Scientist: What surface does this 73-residue minibinder cover on its target, bacterial glycerol dehydrogenase?

The target sequence: MKANTYLSGVGFESGGLAAAHAVHNGLTAIPDAHHYYHGEKVAFGTLTQLVLENASVEEIETVAALSHAVGLPITLAQLDIREDVPAKMRIVAEAACAEGETIHNMPGGATPDQVYAALLVADQYGQRFLQEWE

The starting binder: SLLNFINEVIREVKRARRESDDPFSREVFKRMIQVLRIARRIHKKTSDPRKIRIIAITAKVFRTLRILIIIHN

Modelled complex:
């Protein structure tokens, strides 16, 4: 069953989970995030996809809040990615855009530069949520 | 109906929790069930369109995250 049939109404429109899945796979290329927390990369990948899709601030903040409430990370620091963030996010962005990755099912596709920026913006949303609500 | 959808997601997350070996994933699923039970309780009491929208989003998001966690574990 295709995952995208269940995602209408939150910003997981065309392409379903294409970017979230690809970003998750990209994150596995970073040794820091290669630990025991496989599922937590999913939450960050979901935030990154919402940014790539130009979702509203309200939608992004809602997903961040729900992810945090259930113990999923919403920042790169919560994924143990605390050093060399620009270089590591370039690696993640390139891996997420590799030929054959699901992110290319998104309308208009996505480039490594776009994913790189989205990763950093998603991290800023998560950081701001933690500052405002903790 | 939204109530039927919430109940379906609760069942799915409960099954995912029972079938998961990973202590971290099991705790996430537990918290999802707790939040969904609260959302269901609020849904039964409210006619406020804004609250109903948030409840629907909550159920959709947790179904999505459950699917992604299962696929990547």
């Amino acid at each position: 069953m295709k995952a995208n049939t269940y995602l209408s109404g939150v910003g997981f429109e065309s392409g379903g989970l294409a970017a979230a899945h690809a970003v998750h796979n990209g994150l596995t290329a970073i040794p820091d995030a290669h630990h025991y927390y496989h599922g937590e990369k999913v939450a960050f990948g979901t935030l990154t996809q919402l940014v790539l899709e130009n979702a509203s601030v309200e939608e992004i903040e809602t997903v961040a809040a729900l992810s945090h409430a259930v113990g999923l990370p919403i920042t790169l620091a919560q994924l143990d990615i605390r050093e060399d963030v620009p270089a590591k996010m370039r690696i993640v962005a390139e891996a997420a855009c590799a030929e054959g990755e699901t992110i290319h099912n998104m309308p208009g596709g996505a480039t490594p530069d776009q994913v790189y920026a989205a990763l950093l913006v998603a991290d800023q949303y998560g950081q701001r949520f933690l500052q405002e609500w903790e | 109906s939204l109530l039927n959808f919430i109940n379906e997601v609760i069942r799915e997350v409960k099954r995912a929790r029972r079938e998961s070996d990973d202590p971290f994933s099991r705790e996430v699923f537990k918290r999802m069930i707790q939040v969904l039970r609260i959302a269901r309780r609020i849904h039964k009491k409210t006619s406020d369109p804004r609250k109903i929208r948030i409840i629907a989003i909550t159920a959709k998001v947790f179904r999505t995250l459950r699917i992604l966690i299962i696929i990547h574990n």

Colleague: A mostly helical surface, mixing nonpolar side chains with histidines and glutamates. The binder's second and third helices lie against it. All structures and effects here come from computational prediction, not measurement.

Scientist: How does the binder change L65->V affect binding?

Colleague: It sharply erodes predicted binding. In helix 3, L65 grazes target A43, T46, S67 and L72, while valine reaches only T46 and L72. Leucine's extra length probably helps fill this space. The starting design remains the reference, our best so far.

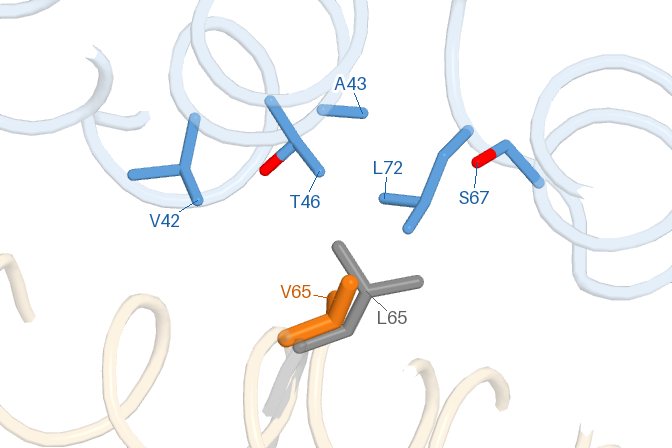
L65->V, with the old side chain gray, the new one orange, and target residues including T46 and L72 blue. Each close-up shows one of several predicted models, with close polar atoms joined by dashes; only those that persist from model to model count as bonds in the text.

Scientist: What do you predict for target engagement with L68->E and N73->D?

Colleague: Probably much weaker engagement. Binder L68 rests against target L17 and V42, and terminal N73 brushes target H38 and G39. The variant cannot be placed reliably. Burying a charge may be costly, but this trial doesn't separate the changes.

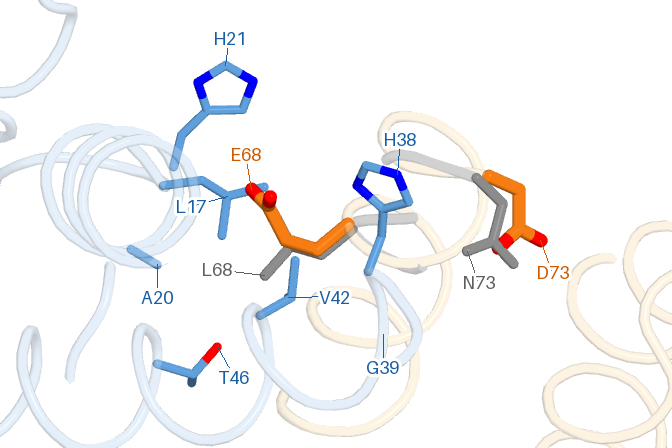
L68->E and N73->D near target L17, H38, G39 and V42.

Scientist: Do V61->K and H72->N leave binding intact?

Colleague: No, they severely impair modelled binding. Binder V61 touches target L66, while H72 hydrogen-bonds to target H21 and H24. No dependable arrangement emerges afterward. Lysine may suit the nonpolar patch poorly, and asparagine may be too short for the histidines.

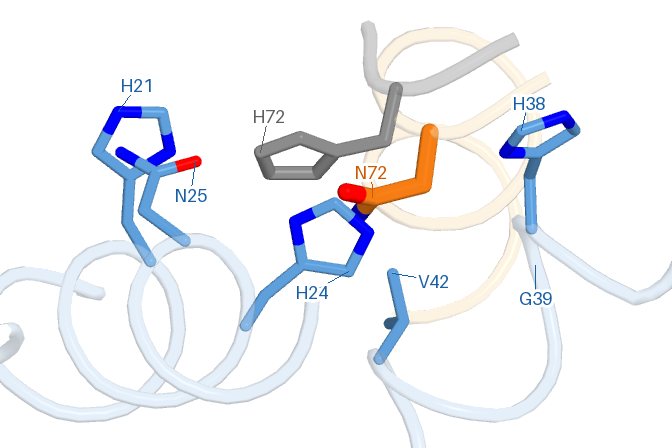
H72->N overlaid on the earlier pose, near target H21, H24 and V42.

Scientist: Does the variant with K60->L and L65->N bind less well than the reference?

Colleague: Yes, far less well in the prediction. Binder K60 lies against target V10, and L65 faces a largely nonpolar patch. The variant's placement is uncertain, so I can only suspect that polar asparagine is unwelcome there.

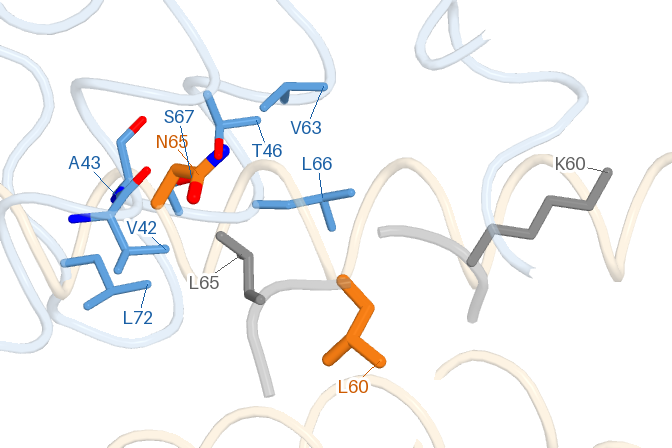
K60->L and L65->N overlaid on the earlier pose, near target A43, T46 and L72.

Scientist: Are M32->Q and R63->A likely to harm binding?

Colleague: Yes, they are predicted to be very harmful. Binder position 32, in helix 2, touches target V70 either way, and position 63 has no consistent partner. Binder H72 loses its hydrogen bond to target H24, but the local contacts don't explain the drop.

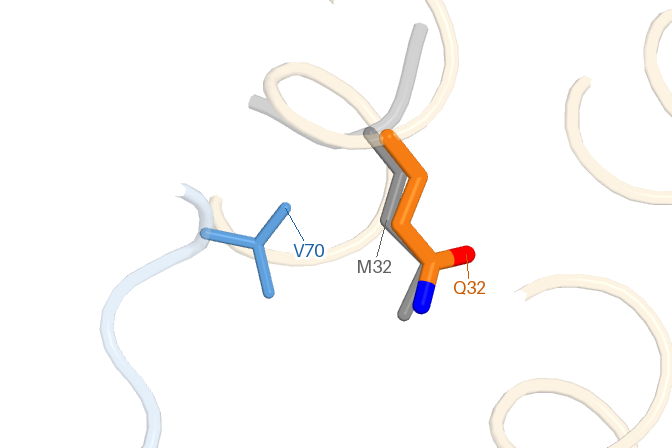
M32->Q beside target V70.

Scientist: Should I prioritize F24->M with H72->Q when choosing binders to make?

Colleague: No, expected binding falls. Binder F24 contacts target Y37, E40 and L72; methionine contacts Y36 and E40. Glutamine keeps both hydrogen bonds but stops packing against target H21. Binder D22 also ends up near target E40, so repulsion may add to the lost ring contacts.

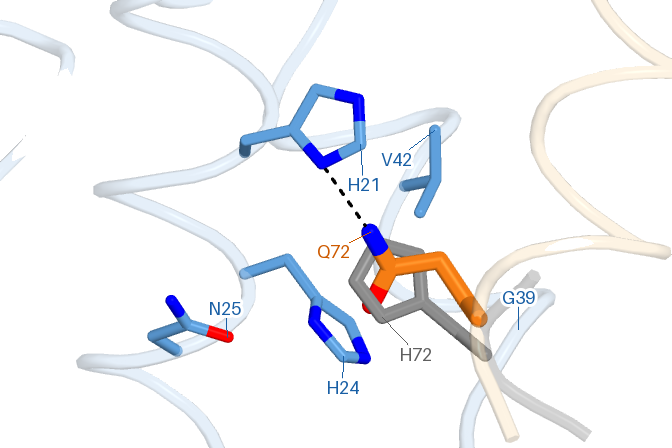
H72->Q near target H21, H24 and V42.

Scientist: Briefly, what does D22->H do to binding?

Colleague: It boosts predicted binding. The aspartate, in a binder loop, has no steady partner, whereas histidine settles against target Y37. That ring contact, and removing a negative charge near target E40, plausibly help. This becomes the reference.

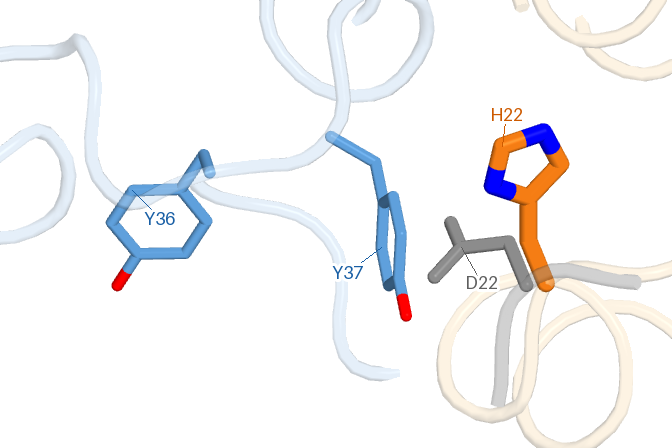
D22->H beside target Y36 and Y37.

Scientist: What consequence do you expect from R50->V and R53->L?

Colleague: I expect far weaker engagement. Early in helix 3, R50 forms a salt bridge with target E58, and R53 skims target Y6. The variant has no trustworthy placement. Since R53 pairs with E58 in the starting design, removing both arginines probably leaves that glutamate unpartnered.

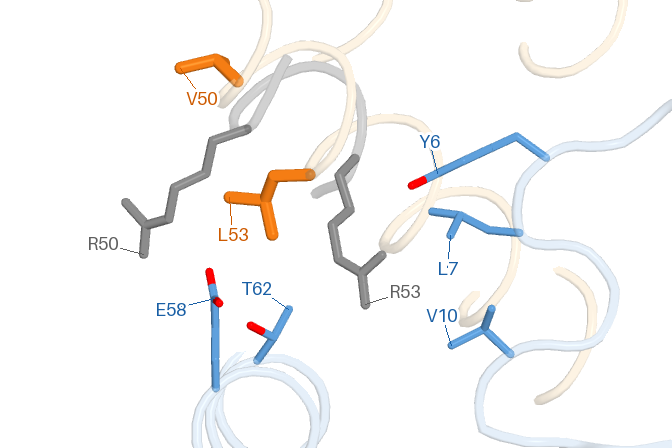
R50->V and R53->L overlaid on the earlier pose, near target Y6 and E58.

Scientist: Does N73->D alone preserve binding?

Colleague: No, it impairs computed binding. Binder N73 now hydrogen-bonds to the backbone of target G39, and aspartate loses that contact, perhaps because its side chain cannot donate a hydrogen bond. Binder R53 regains its bridge to target E58, which doesn't compensate.

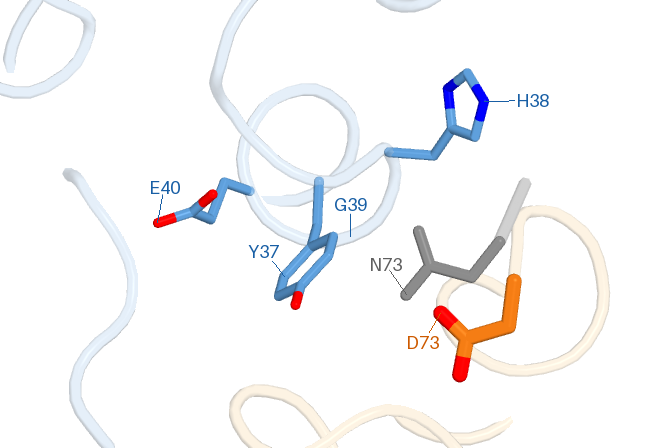
N73->D near target G39 and E40.

Scientist: With F5->I and F24->H, is binding poorer than the reference's?

Colleague: No, it is predicted to be better, and both changes carry forward. Position 5, in helix 1, makes no steady target contact either way. Binder H24 keeps phenylalanine's contact with target Y37 but drops E40, while binder R53 bridges to target E58. That bridge may contribute, though neither change can be credited alone.

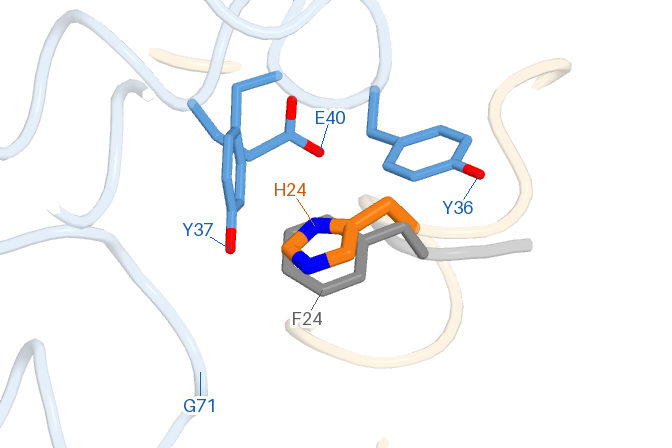
F24->H near target Y37 and E40.

Scientist: Would M32->L with T64->I be likely to hurt?

Colleague: Yes, modelled binding suffers greatly. Binder position 32 still meets target V70. T64 sits against target F12 and L17, but isoleucine only grazes G16 and L17. Binder V28, V61 and I69 lose contacts too, although V61 gains target V63, suggesting that the fit is broadly disturbed.

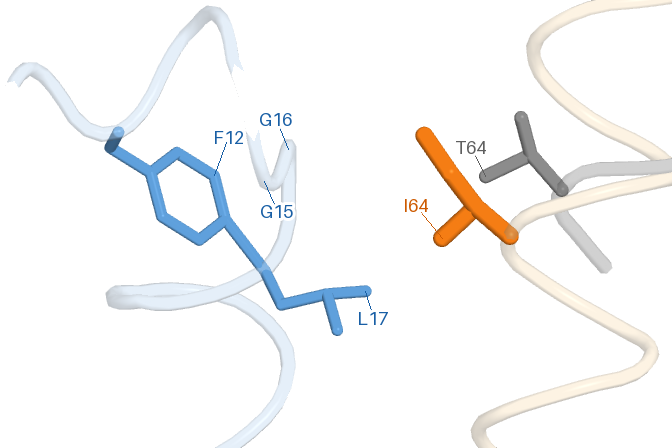
T64->I near target F12, G16 and L17.

Scientist: Does L68->H deserve priority?

Colleague: No, predicted binding falls. Histidine touches target L17, H21 and V42 just as leucine does, but its polar ring may suit them less. Elsewhere, binder S25 loses a backbone hydrogen bond to target E40, and binder V61 and T64 lose target L66 and F12, respectively.

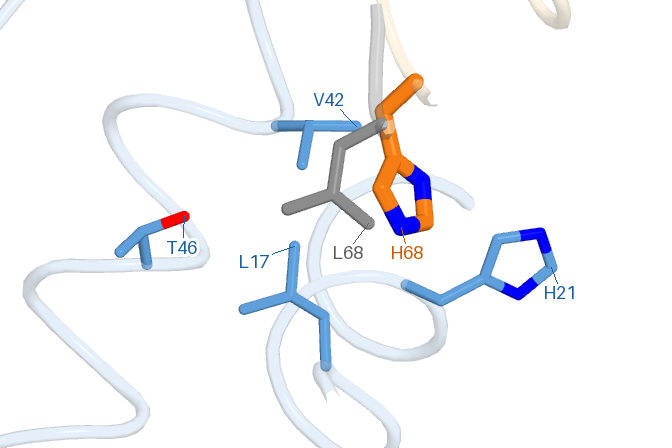
L68->H among target L17, H21 and V42.

Scientist: How do V61->Y and F62->A alter binding?

Colleague: They boost computed binding, giving a new reference. Binder V61 touches target F12 and L66; tyrosine instead reaches T46, L50, E59 and V63, hydrogen-bonding to E59. Binder F62 lies on target L66 and V70, whereas alanine just brushes L66. The binder shifts, gaining contacts with target Y37 and E58 while losing hydrogen bonds to E40. Alanine may allow the repositioning that seats tyrosine.

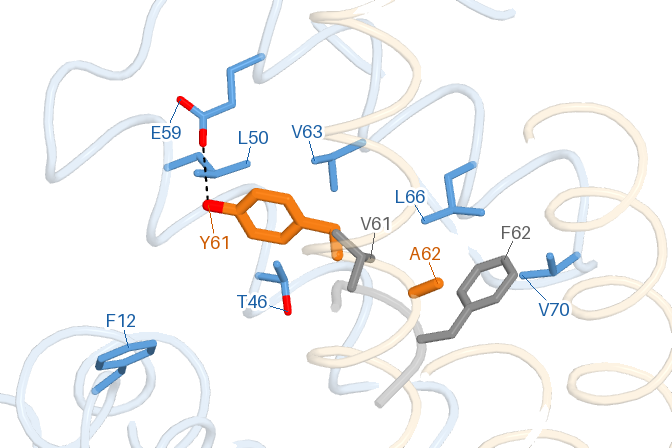
V61->Y and F62->A near target T46, L50, E59, V63 and L66.

Scientist: What is your forecast for Y61->N with R63->T?

Colleague: Much weaker predicted engagement, with no reliable placement. Binder R63 has no steady partner, so I suspect the loss of Y61: asparagine probably cannot span target T46, L50, E59 and V63.

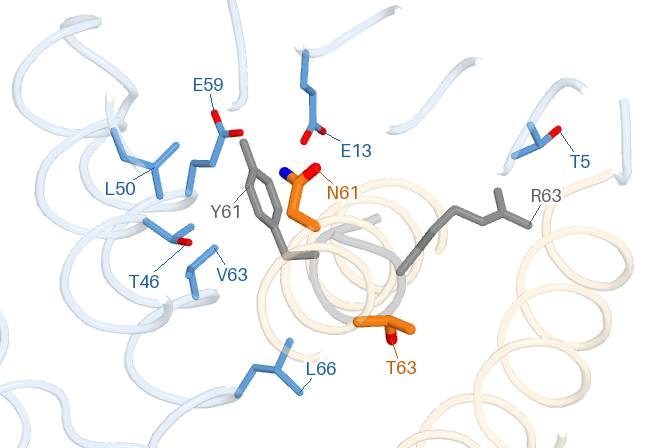
Y61->N and R63->T overlaid on the earlier pose, near target T46, L50 and E59.

Scientist: Does binding stay intact with R31->L?

Colleague: No, it is badly impaired in the prediction. Both side chains reach from helix 2 to target V70, so the contacts leave this unexplained.

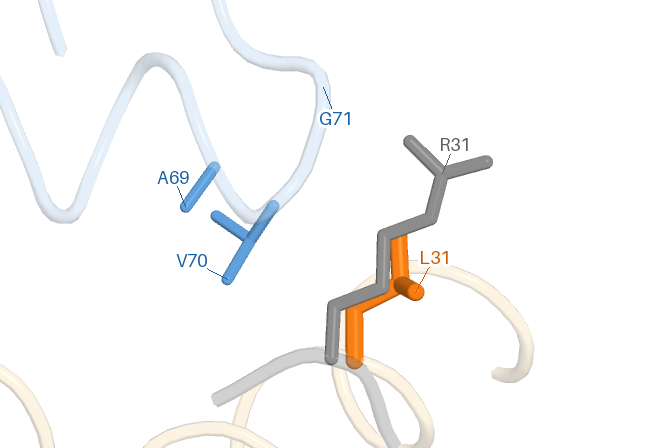
R31->L near target A69, V70 and G71.

Scientist: Does the R66->M variant bind less well than the reference?

Colleague: No, it is expected to bind about as well. Binder R66 has no stable contact, and methionine only skims target Y6. Binder I67 and I69 pick up target V10 and L72 without evident benefit, so the reference keeps R66.

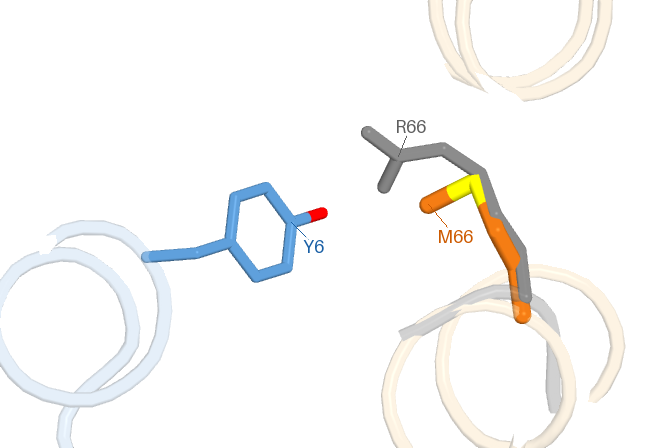
R66->M beside target Y6.

Scientist: Is harm likely from E12->K with A62->L?

Colleague: Yes, predicted binding weakens. Position 12, in helix 1, has no steady partner either way, and leucine loses alanine's light touch on target L66. The binder shifts, gaining target contacts at L7, F12 and L66, but its Y61 loses target L50 and E59, hydrogen bond included. Bulk at 62 may unseat the tyrosine.

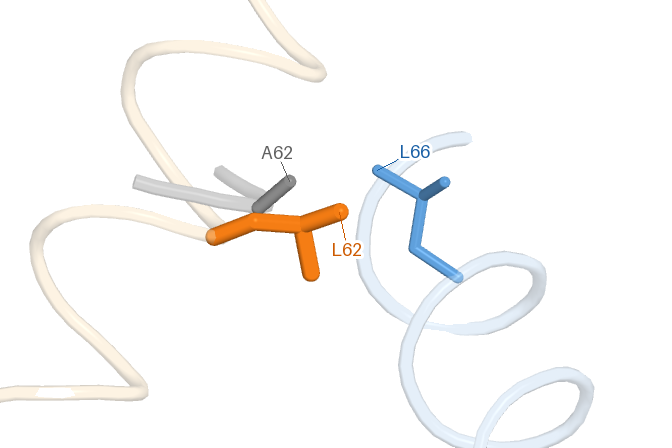
A62->L beside target L66.

Scientist: Which design is best overall?

Colleague: The one carrying F5->I, D22->H, F24->H, V61->Y and F62->A. Its predicted binding is far better than the starting design's, and its interface is confidently modelled.

Its sequence: SLLNIINEVIREVKRARRESDHPHSREVFKRMIQVLRIARRIHKKTSDPRKIRIIAITAKYARTLRILIIIHN

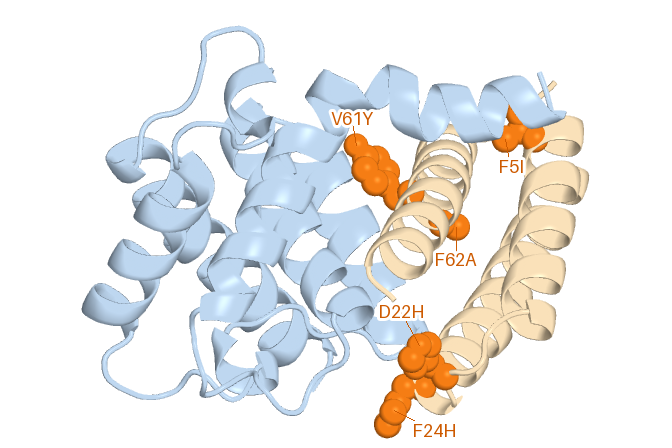
The final complex, with the target pale blue, the binder pale orange and the changed side chains as orange spheres.

Scientist: So what does this target want from a binder?

Colleague: Along binder helix 3, the predictions favor tyrosine at 61, reaching target L50 and E59, paired with a small residue at 62. They favor leucines at 65 and 68 for the nonpolar surface, and an arginine within reach of target E58. At the binder's end, they prefer H72 against the target histidines and N73 bonding to the backbone of target G39.

Around binder helix 2, they favor histidines at 22 and 24 against target Y37, with V28, R31 and M32 over target V70. Support for binder H24, M32, T64 and H72 comes only from paired changes, so it is less certain, and V28 is untested.

The predictions argue against shortening binder L65, making 68 polar, putting an acid at 22 or 73, swapping R31 for leucine, removing R50 and R53 together, or crowding Y61.